Researcher: The target is a VapC45 PIN like domain-containing protein from Actinomycetes.

Target sequence: MFIDRGMGSRIVPDGLRAAGWDVETMDERYGPEVSKGLSDVRWIAEAATAGDVILCKDRRVASNPLEAQTIYMHDARVFVLANQNITGPHMLRWLIANEDRIFRWAIRAGPYVVAVHEQRLERLRLNYP

Starting minibinder: MTAAERDREIAAAAARLREGFRALGLEADAEEFEALGVLVVLMRERGHRKFDYDGSFEELLRESLKFIERTRRNRQ

Computed backbone of the complex, before any changes:
Amino acid sequence: MFIDRGMGSRIVPDGLRAAGWDVETMDERYGPEVSKGLSDVRWIAEAATAGDVILCKDRRVASNPLEAQTIYMHDARVFVLANQNITGPHMLRWLIANEDRIFRWAIRAGPYVVAVHEQRLERLRLNYP
Amino acid sequence: MTAAERDREIAAAAARLREGFRALGLEADAEEFEALGVLVVLMRERGHRKFDYDGSFEELLRESLKFIERTRRNRQ
Repeated sequence: MFIDRGMGSRIVPDGLRAAGWDVETMDERYGPEVSKGLSDVRWIAEAATAGDVILCKDRRVASNPLEAQTIYMHDARVFVLANQNITGPHMLRWLIANEDRIFRWAIRAGPYVVAVHEQRLERLRLNYP
Repeated sequence: MTAAERDREIAAAAARLREGFRALGLEADAEEFEALGVLVVLMRERGHRKFDYDGSFEELLRESLKFIERTRRNRQ
């Protein structure tokens, strides 16, 4: 699973690895300097093309026109947080608590954006086409 | 159980780990202890062997210290 910068670079990625998830961060794939300047359109397209399941913080990727188009065109499989204003330990808790639901979704072909709530998942409407 | 009950279990695990670290002269911040509490509670719920709260507390402290050290180093 590929994790964007909005999820942080320490608590969430390392916590998911400790829980047995196979994860890679933007900083690990691109290096910290390139990672800081990447647009959502570019890194989402590249991660989807690499066959990654994507985890990002900002649910607006489903509604913003260019990001939604990118997700649709590349059959991207995207999970977002239903609330992006929570702490790293809360993000970690929400993700691990929904592990079975997330992995059951992740075997489905894209495109989709699924919001992770504390104890449930919600498929978001993709604003494209 | 409820989200509030899980939160209390996480806080209790974090507090016990903080006390164990203090007894050994080790330091970590509140966010790190909270993350450890999450791992302890949810790994047990998932049946995962890591961070085994019901096993040796010394082993739990050792695993917890490794997690904190790795997390701090991953920011190179």

Modeller: All structures and binding effects here are computed rather than measured.

Researcher: Are glutamate in place of the binder's Ala3 and valine in place of its Thr71 predicted to strengthen or weaken binding?

Modeller: Predicted to strengthen it, so this becomes the working design. The starting binder has no reliable placement on the target. Now Glu3, in helix 1, forms a salt bridge with target Arg93, though it also lies against the like-charged Glu118. Val71, in helix 3, rests on target Arg10, Ile11 and Asp14. Either the charge pair or the added nonpolar surface could be responsible.

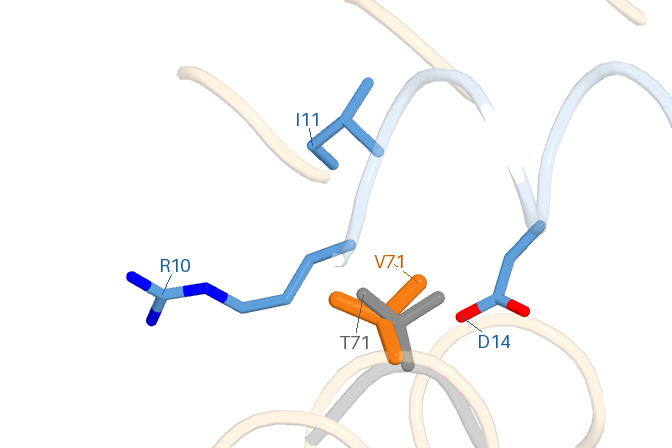
Valine (orange) in place of binder Thr71 (gray), with target Arg10, Ile11 and Asp14 (blue). These views use one predicted model apiece and draw its polar contacts as dashes; the text goes by what most predictions agree on, which may be fewer bonds.

Researcher: How would you sort phenylalanine in place of binder Glu34: stronger, weaker or unchanged?

Modeller: A weaker binder, by prediction. Glu34, in helix 2, lies against target Pro89. Aromatic rings often stack well on proline, yet this design no longer docks convincingly.

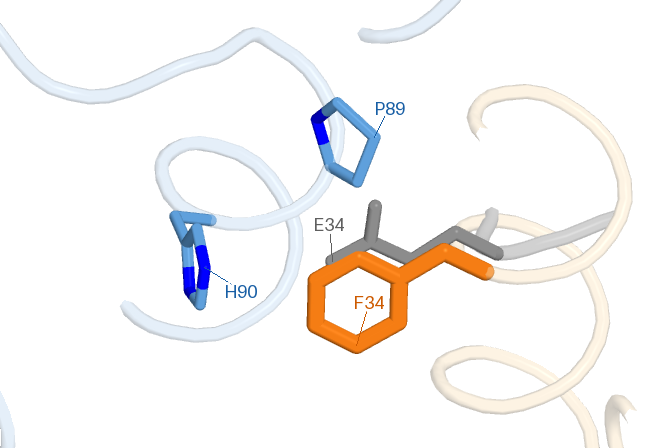
Phenylalanine in place of binder Glu34, with target Pro89 and His90.

Researcher: Is tryptophan in place of that same Glu34 neutral for binding?

Modeller: No, it's predicted to be detrimental, and the binding mode again becomes uncertain. With both aromatics losing, the spot beside target Pro89 may prefer a slimmer or more polar side chain.

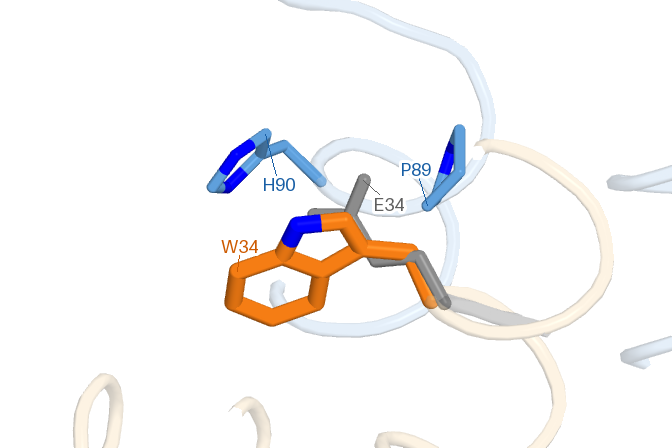
Tryptophan in place of binder Glu34, with target Pro89 and His90.

Researcher: Is binding preserved with tyrosine in place of binder Arg46?

Modeller: No, predicted binding is greatly reduced. Arg46 reaches from helix 2 to form salt bridges with target Glu99 and Asp100. Tyrosine offers that acidic pair no positive charge, which may be why no dependable complex emerges.

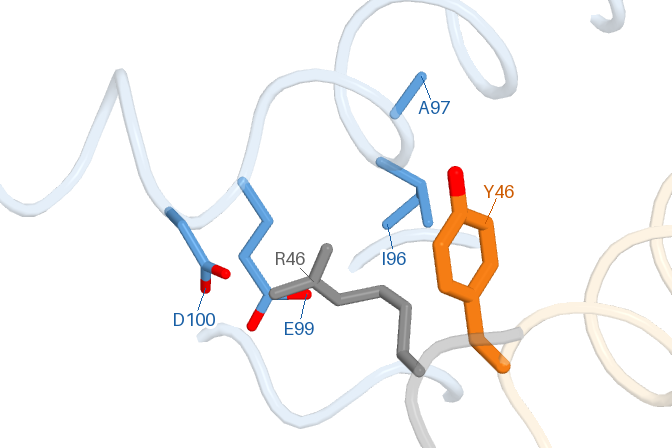
Tyrosine in place of binder Arg46, with target Ile96, Glu99 and Asp100.

Researcher: Does tyrosine in place of binder Arg75 make a weaker or stronger partner?

Modeller: Apparently neither, in the model, and the swap is not kept. Arg75, in helix 3, leans on target Arg10 despite their shared charge. Tyrosine keeps that contact without the repulsion, and binder Phe67 picks up target Ala18, but no clear benefit follows.

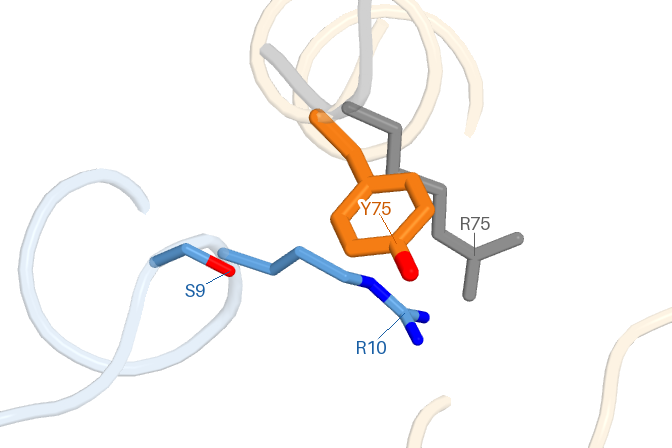
Tyrosine in place of binder Arg75, with target Ser9 and Arg10.

Researcher: What does asparagine in place of binder Val38 do to complex formation?

Modeller: It is predicted to be strongly disfavoured. Val38, in helix 2, nestles against target Leu92 and Arg93. Asparagine leaves the binder without a clear placement, perhaps because its amide is costly to bury against nonpolar atoms.

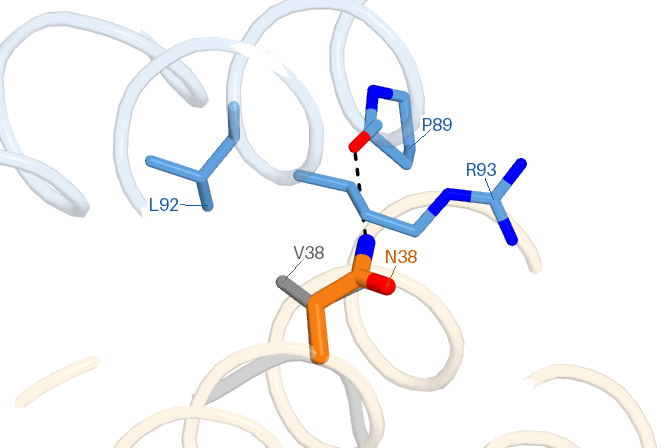
Asparagine in place of binder Val38, with target Pro89, Leu92 and Arg93.

Researcher: Should lysine in place of binder Glu31 strengthen or weaken binding?

Modeller: It's predicted to weaken it. Glu31, in helix 2, sits against target Ile11 and Pro89, while the lysine design has no settled position. The glutamate has no salt bridge to lose, so its contacts don't readily explain this.

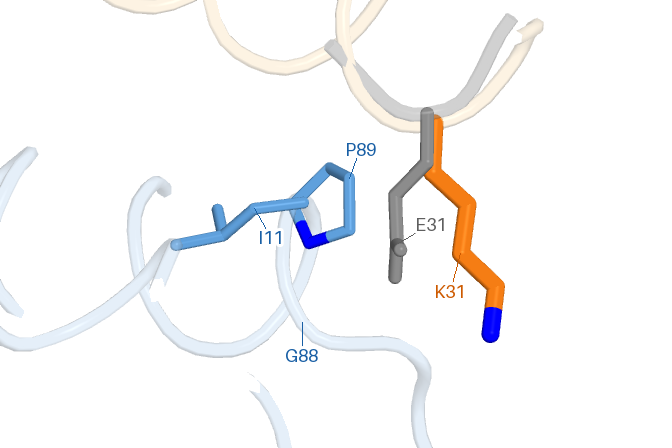
Lysine in place of binder Glu31, with target Ile11, Gly88 and Pro89.

Researcher: Where does a binder with isoleucine in place of Glu31 and valine in place of Arg70 fall: stronger, weaker or unchanged?

Modeller: Weaker, as computed, with doubtful docking. The swaps alter both Glu31's contact with target Ile11 and Pro89 and, in helix 3, Arg70's contact with target Asp14. Both new side chains are beta-branched and may suit a helix less well, but neither can be blamed alone.

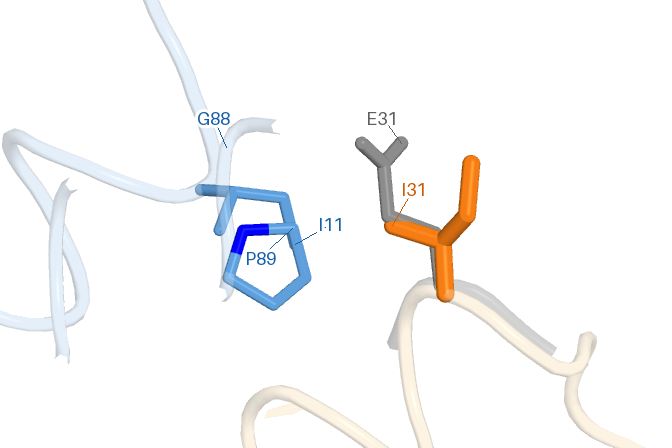
Isoleucine in place of binder Glu31, with target Ile11, Gly88 and Pro89.

Researcher: Is it neutral to give the binder serine in place of Arg46 and valine in place of Phe67?

Modeller: No, it's predicted to be highly detrimental, leaving no trustworthy arrangement. Serine cannot reproduce the salt bridges to target Glu99 and Asp100. Phe67, in helix 3, covers target Asp14 and Gly15, where glycine's lack of a side chain leaves a space that valine probably underfills. Either loss could matter.

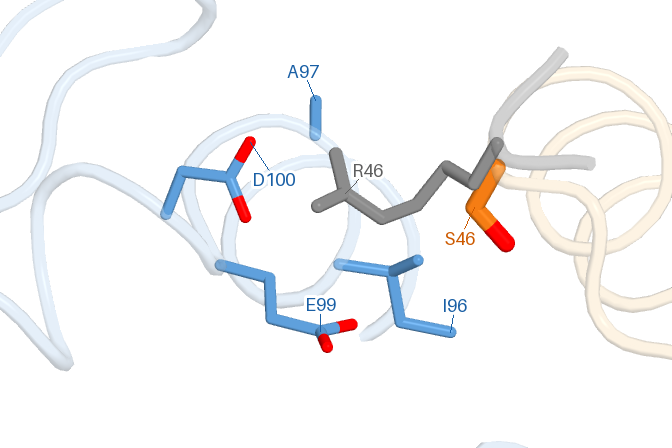
Serine in place of binder Arg46, overlaid on the earlier design's pose, with target Glu99 and Asp100.

Researcher: Does binding hold with proline in place of binder Ala30 and alanine in place of binder His48?

Modeller: Yes, predicted binding is essentially preserved, though the working design stays as it is. Position 30, in helix 2, makes no lasting target contact either way. His48, in a loop, only grazes target Ala19 and Glu99, so alanine gives up little. Binder Arg46 gains a hydrogen bond to the target's Ala19 backbone, possibly offsetting its lost packing against Glu99 and salt bridge to Asp100.

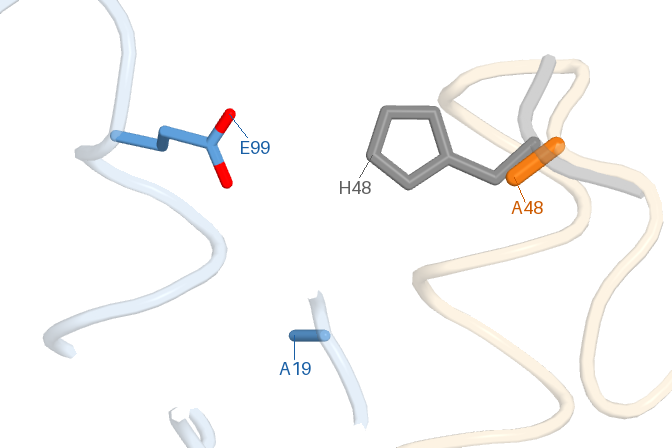
Alanine in place of binder His48, with target Ala19 and Glu99.

Researcher: Is the binder a weaker or stronger partner with aspartate in place of Asn74?

Modeller: Stronger, the prediction suggests, and the swap joins the working design. Asn74, in helix 3, hydrogen-bonds to target Asp14. Aspartate instead forms a salt bridge with target Arg10 and lies against both residues. That pairing seems to outweigh the like charge of Asp14 and a lost contact between binder Leu39 and target Gly15.

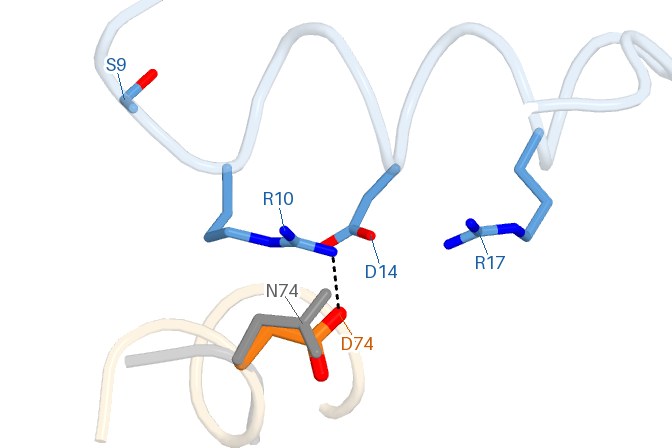
Aspartate in place of binder Asn74, with target Arg10 and Asp14.

Researcher: How do methionine in place of binder Glu31 and aspartate in place of binder Phe67 affect complex formation?

Modeller: It's predicted to be heavily disfavoured, with no well-defined complex. Methionine could plausibly suit Glu31's neighbours, target Ile11 and Pro89. Aspartate, however, removes the ring over target Asp14 and Gly15 and would put one acid beside another. That looks the likelier cause, although the swaps aren't separated.

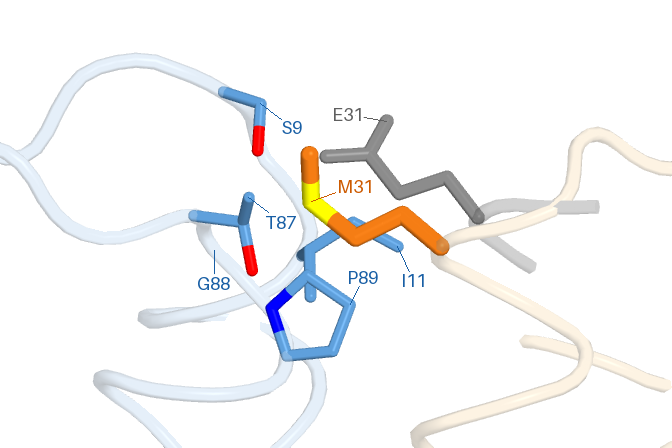
Methionine in place of binder Glu31, overlaid on the earlier design's pose, with target Ile11 and Pro89.

Researcher: Is glutamine in place of binder Arg70 expected to strengthen or weaken binding?

Modeller: Expected to strengthen it, and it is carried forward. Arg70 rests on target Asp14 but also comes near the target's positive Arg17. Glutamine merely brushes Asp14, so the gain may come from relieving repulsion.

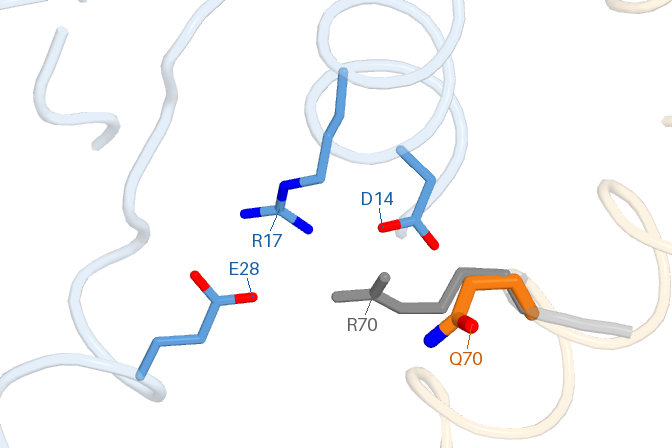
Glutamine in place of binder Arg70, with target Asp14, Arg17 and Glu28.

Researcher: Stronger, weaker or no change for tryptophan in place of binder Arg75?

Modeller: Weaker, in the model. Tryptophan still meets target Arg10, and binder Leu39 and Val71 gain contacts with target Ala18 and Arg10, respectively. But binder Asp74 loses its salt bridge to Arg10. That could explain why tyrosine is neutral in the earlier design, which has no such bridge to disturb.

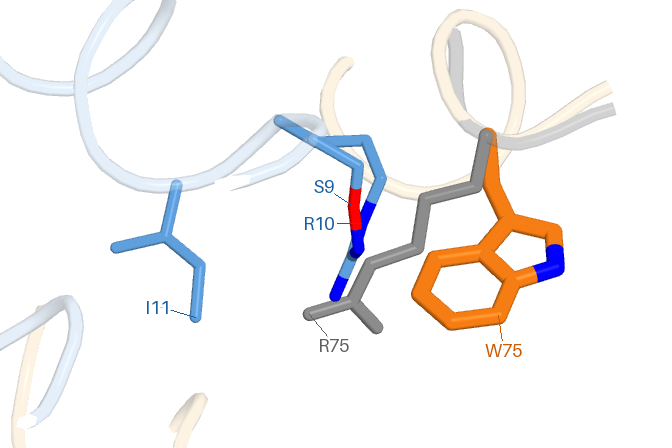
Tryptophan in place of binder Arg75, with target Ser9, Arg10 and Ile11.

Researcher: Is tyrosine in place of binder Leu39 a neutral swap?

Modeller: No, it's computed to be very detrimental. Leu39, in helix 2, makes a hydrophobic contact with target Leu92. With tyrosine the binder finds no convincing fit, probably because the longer, hydroxyl-tipped ring crowds the target's helices.

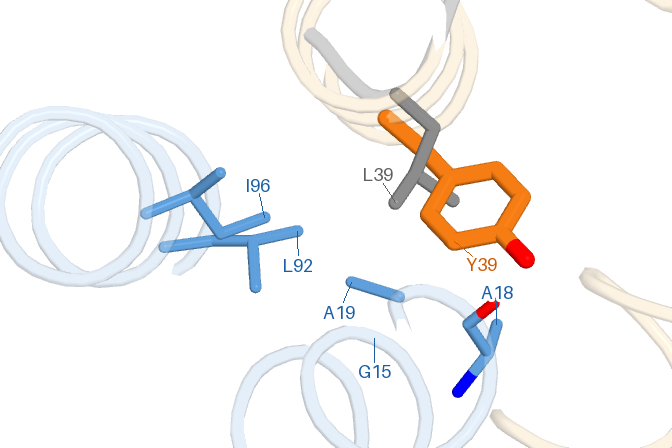
Tyrosine in place of binder Leu39, overlaid on the earlier design's pose, with target Gly15, Ala19 and Leu92.

Researcher: Is binding preserved with leucine in place of binder Met43 and glutamine in place of binder Lys50?

Modeller: Preserved and improved, by prediction, so both enter the working design. In helix 2, Met43 touches target Ala19 and Ile96, whereas leucine keeps only Ala19. In the loop, Lys50's hydrogen bond to the target's Ala18 backbone gives way to glancing contact with Ala18, Ala19 and Gly20. Meanwhile binder Leu42 gains target Ala97, and binder Arg46 gains target Ile96, although binder Arg6 nears the target's like-charged Arg93. Helix 2 may seat better, but neither swap earns the credit alone.

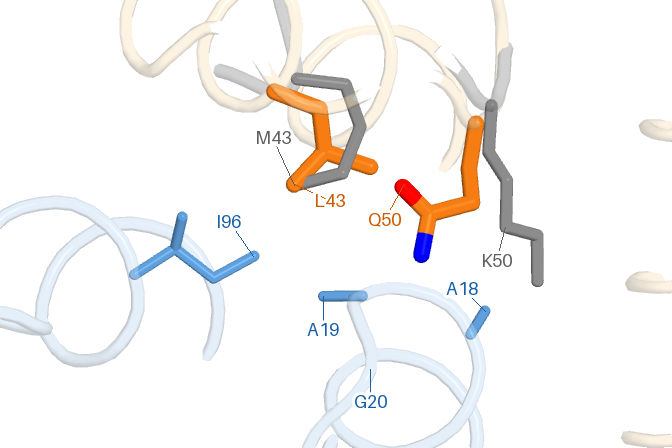
Leucine in place of binder Met43 and glutamine in place of binder Lys50, with target Ala18, Ala19, Gly20 and Ile96.

Researcher: What happens to complex formation with isoleucine in place of binder Leu43 and alanine in place of binder Phe51?

Modeller: It's predicted to be sharply disfavoured, and the docking becomes unreliable. Isoleucine changes the shape presented to target Ala19, while alanine removes the loop's ring from target Ala18. Either could spoil the fit over these small residues.

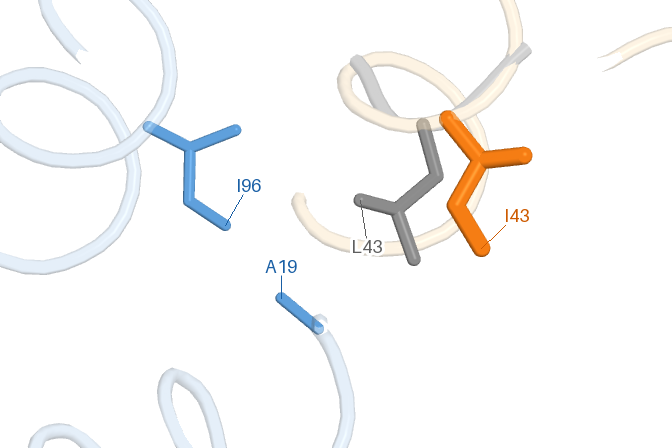
Isoleucine in place of binder Leu43, overlaid on the earlier design's pose, with target Ala19 and Ile96.

Researcher: Which design is best overall?

Modeller: The one carrying Glu3, Leu43, Gln50, Gln70, Val71 and Asp74. Its predicted binding is far better than the start's, with a confidently modelled interface.

Final sequence: MTEAERDREIAAAAARLREGFRALGLEADAEEFEALGVLVVLLRERGHRQFDYDGSFEELLRESLKFIEQVRRDRQ

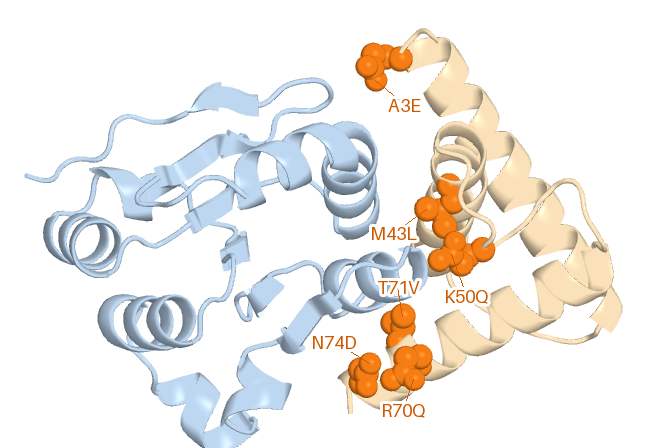
The final complex, with the target pale blue, the binder pale orange and side chains that differ from the start as orange spheres.

Researcher: What does this target want from a binder?

Modeller: The predictions favour a nonpolar centre. Aliphatic Val38, Leu39, Leu42 and Leu43 on binder helix 2 cover target Gly15, Ala19, Leu92, Arg93, Ile96 and Ala97. Binder Phe51, Phe67 and Val71 extend that surface over target Ile11, Asp14 and Ala18.

Around it, they favour complementary charges: binder Arg46 with target Glu99 and Asp100, binder Asp74 with target Arg10, and a helix 1 acid with target Arg93. In the final design that acid is Asp7 rather than Glu3. They also favour keeping binder Glu31 and Glu34, with neutral glutamine at 70.

On the binder, the predictions argue against aromatics at 34 or 39, a polar amide at 38, losing the positive charge at 46, and bulk at 75 that disturbs Asp74's salt bridge. Shrinking Phe51 or Phe67 also looks risky, though that evidence comes only from paired swaps.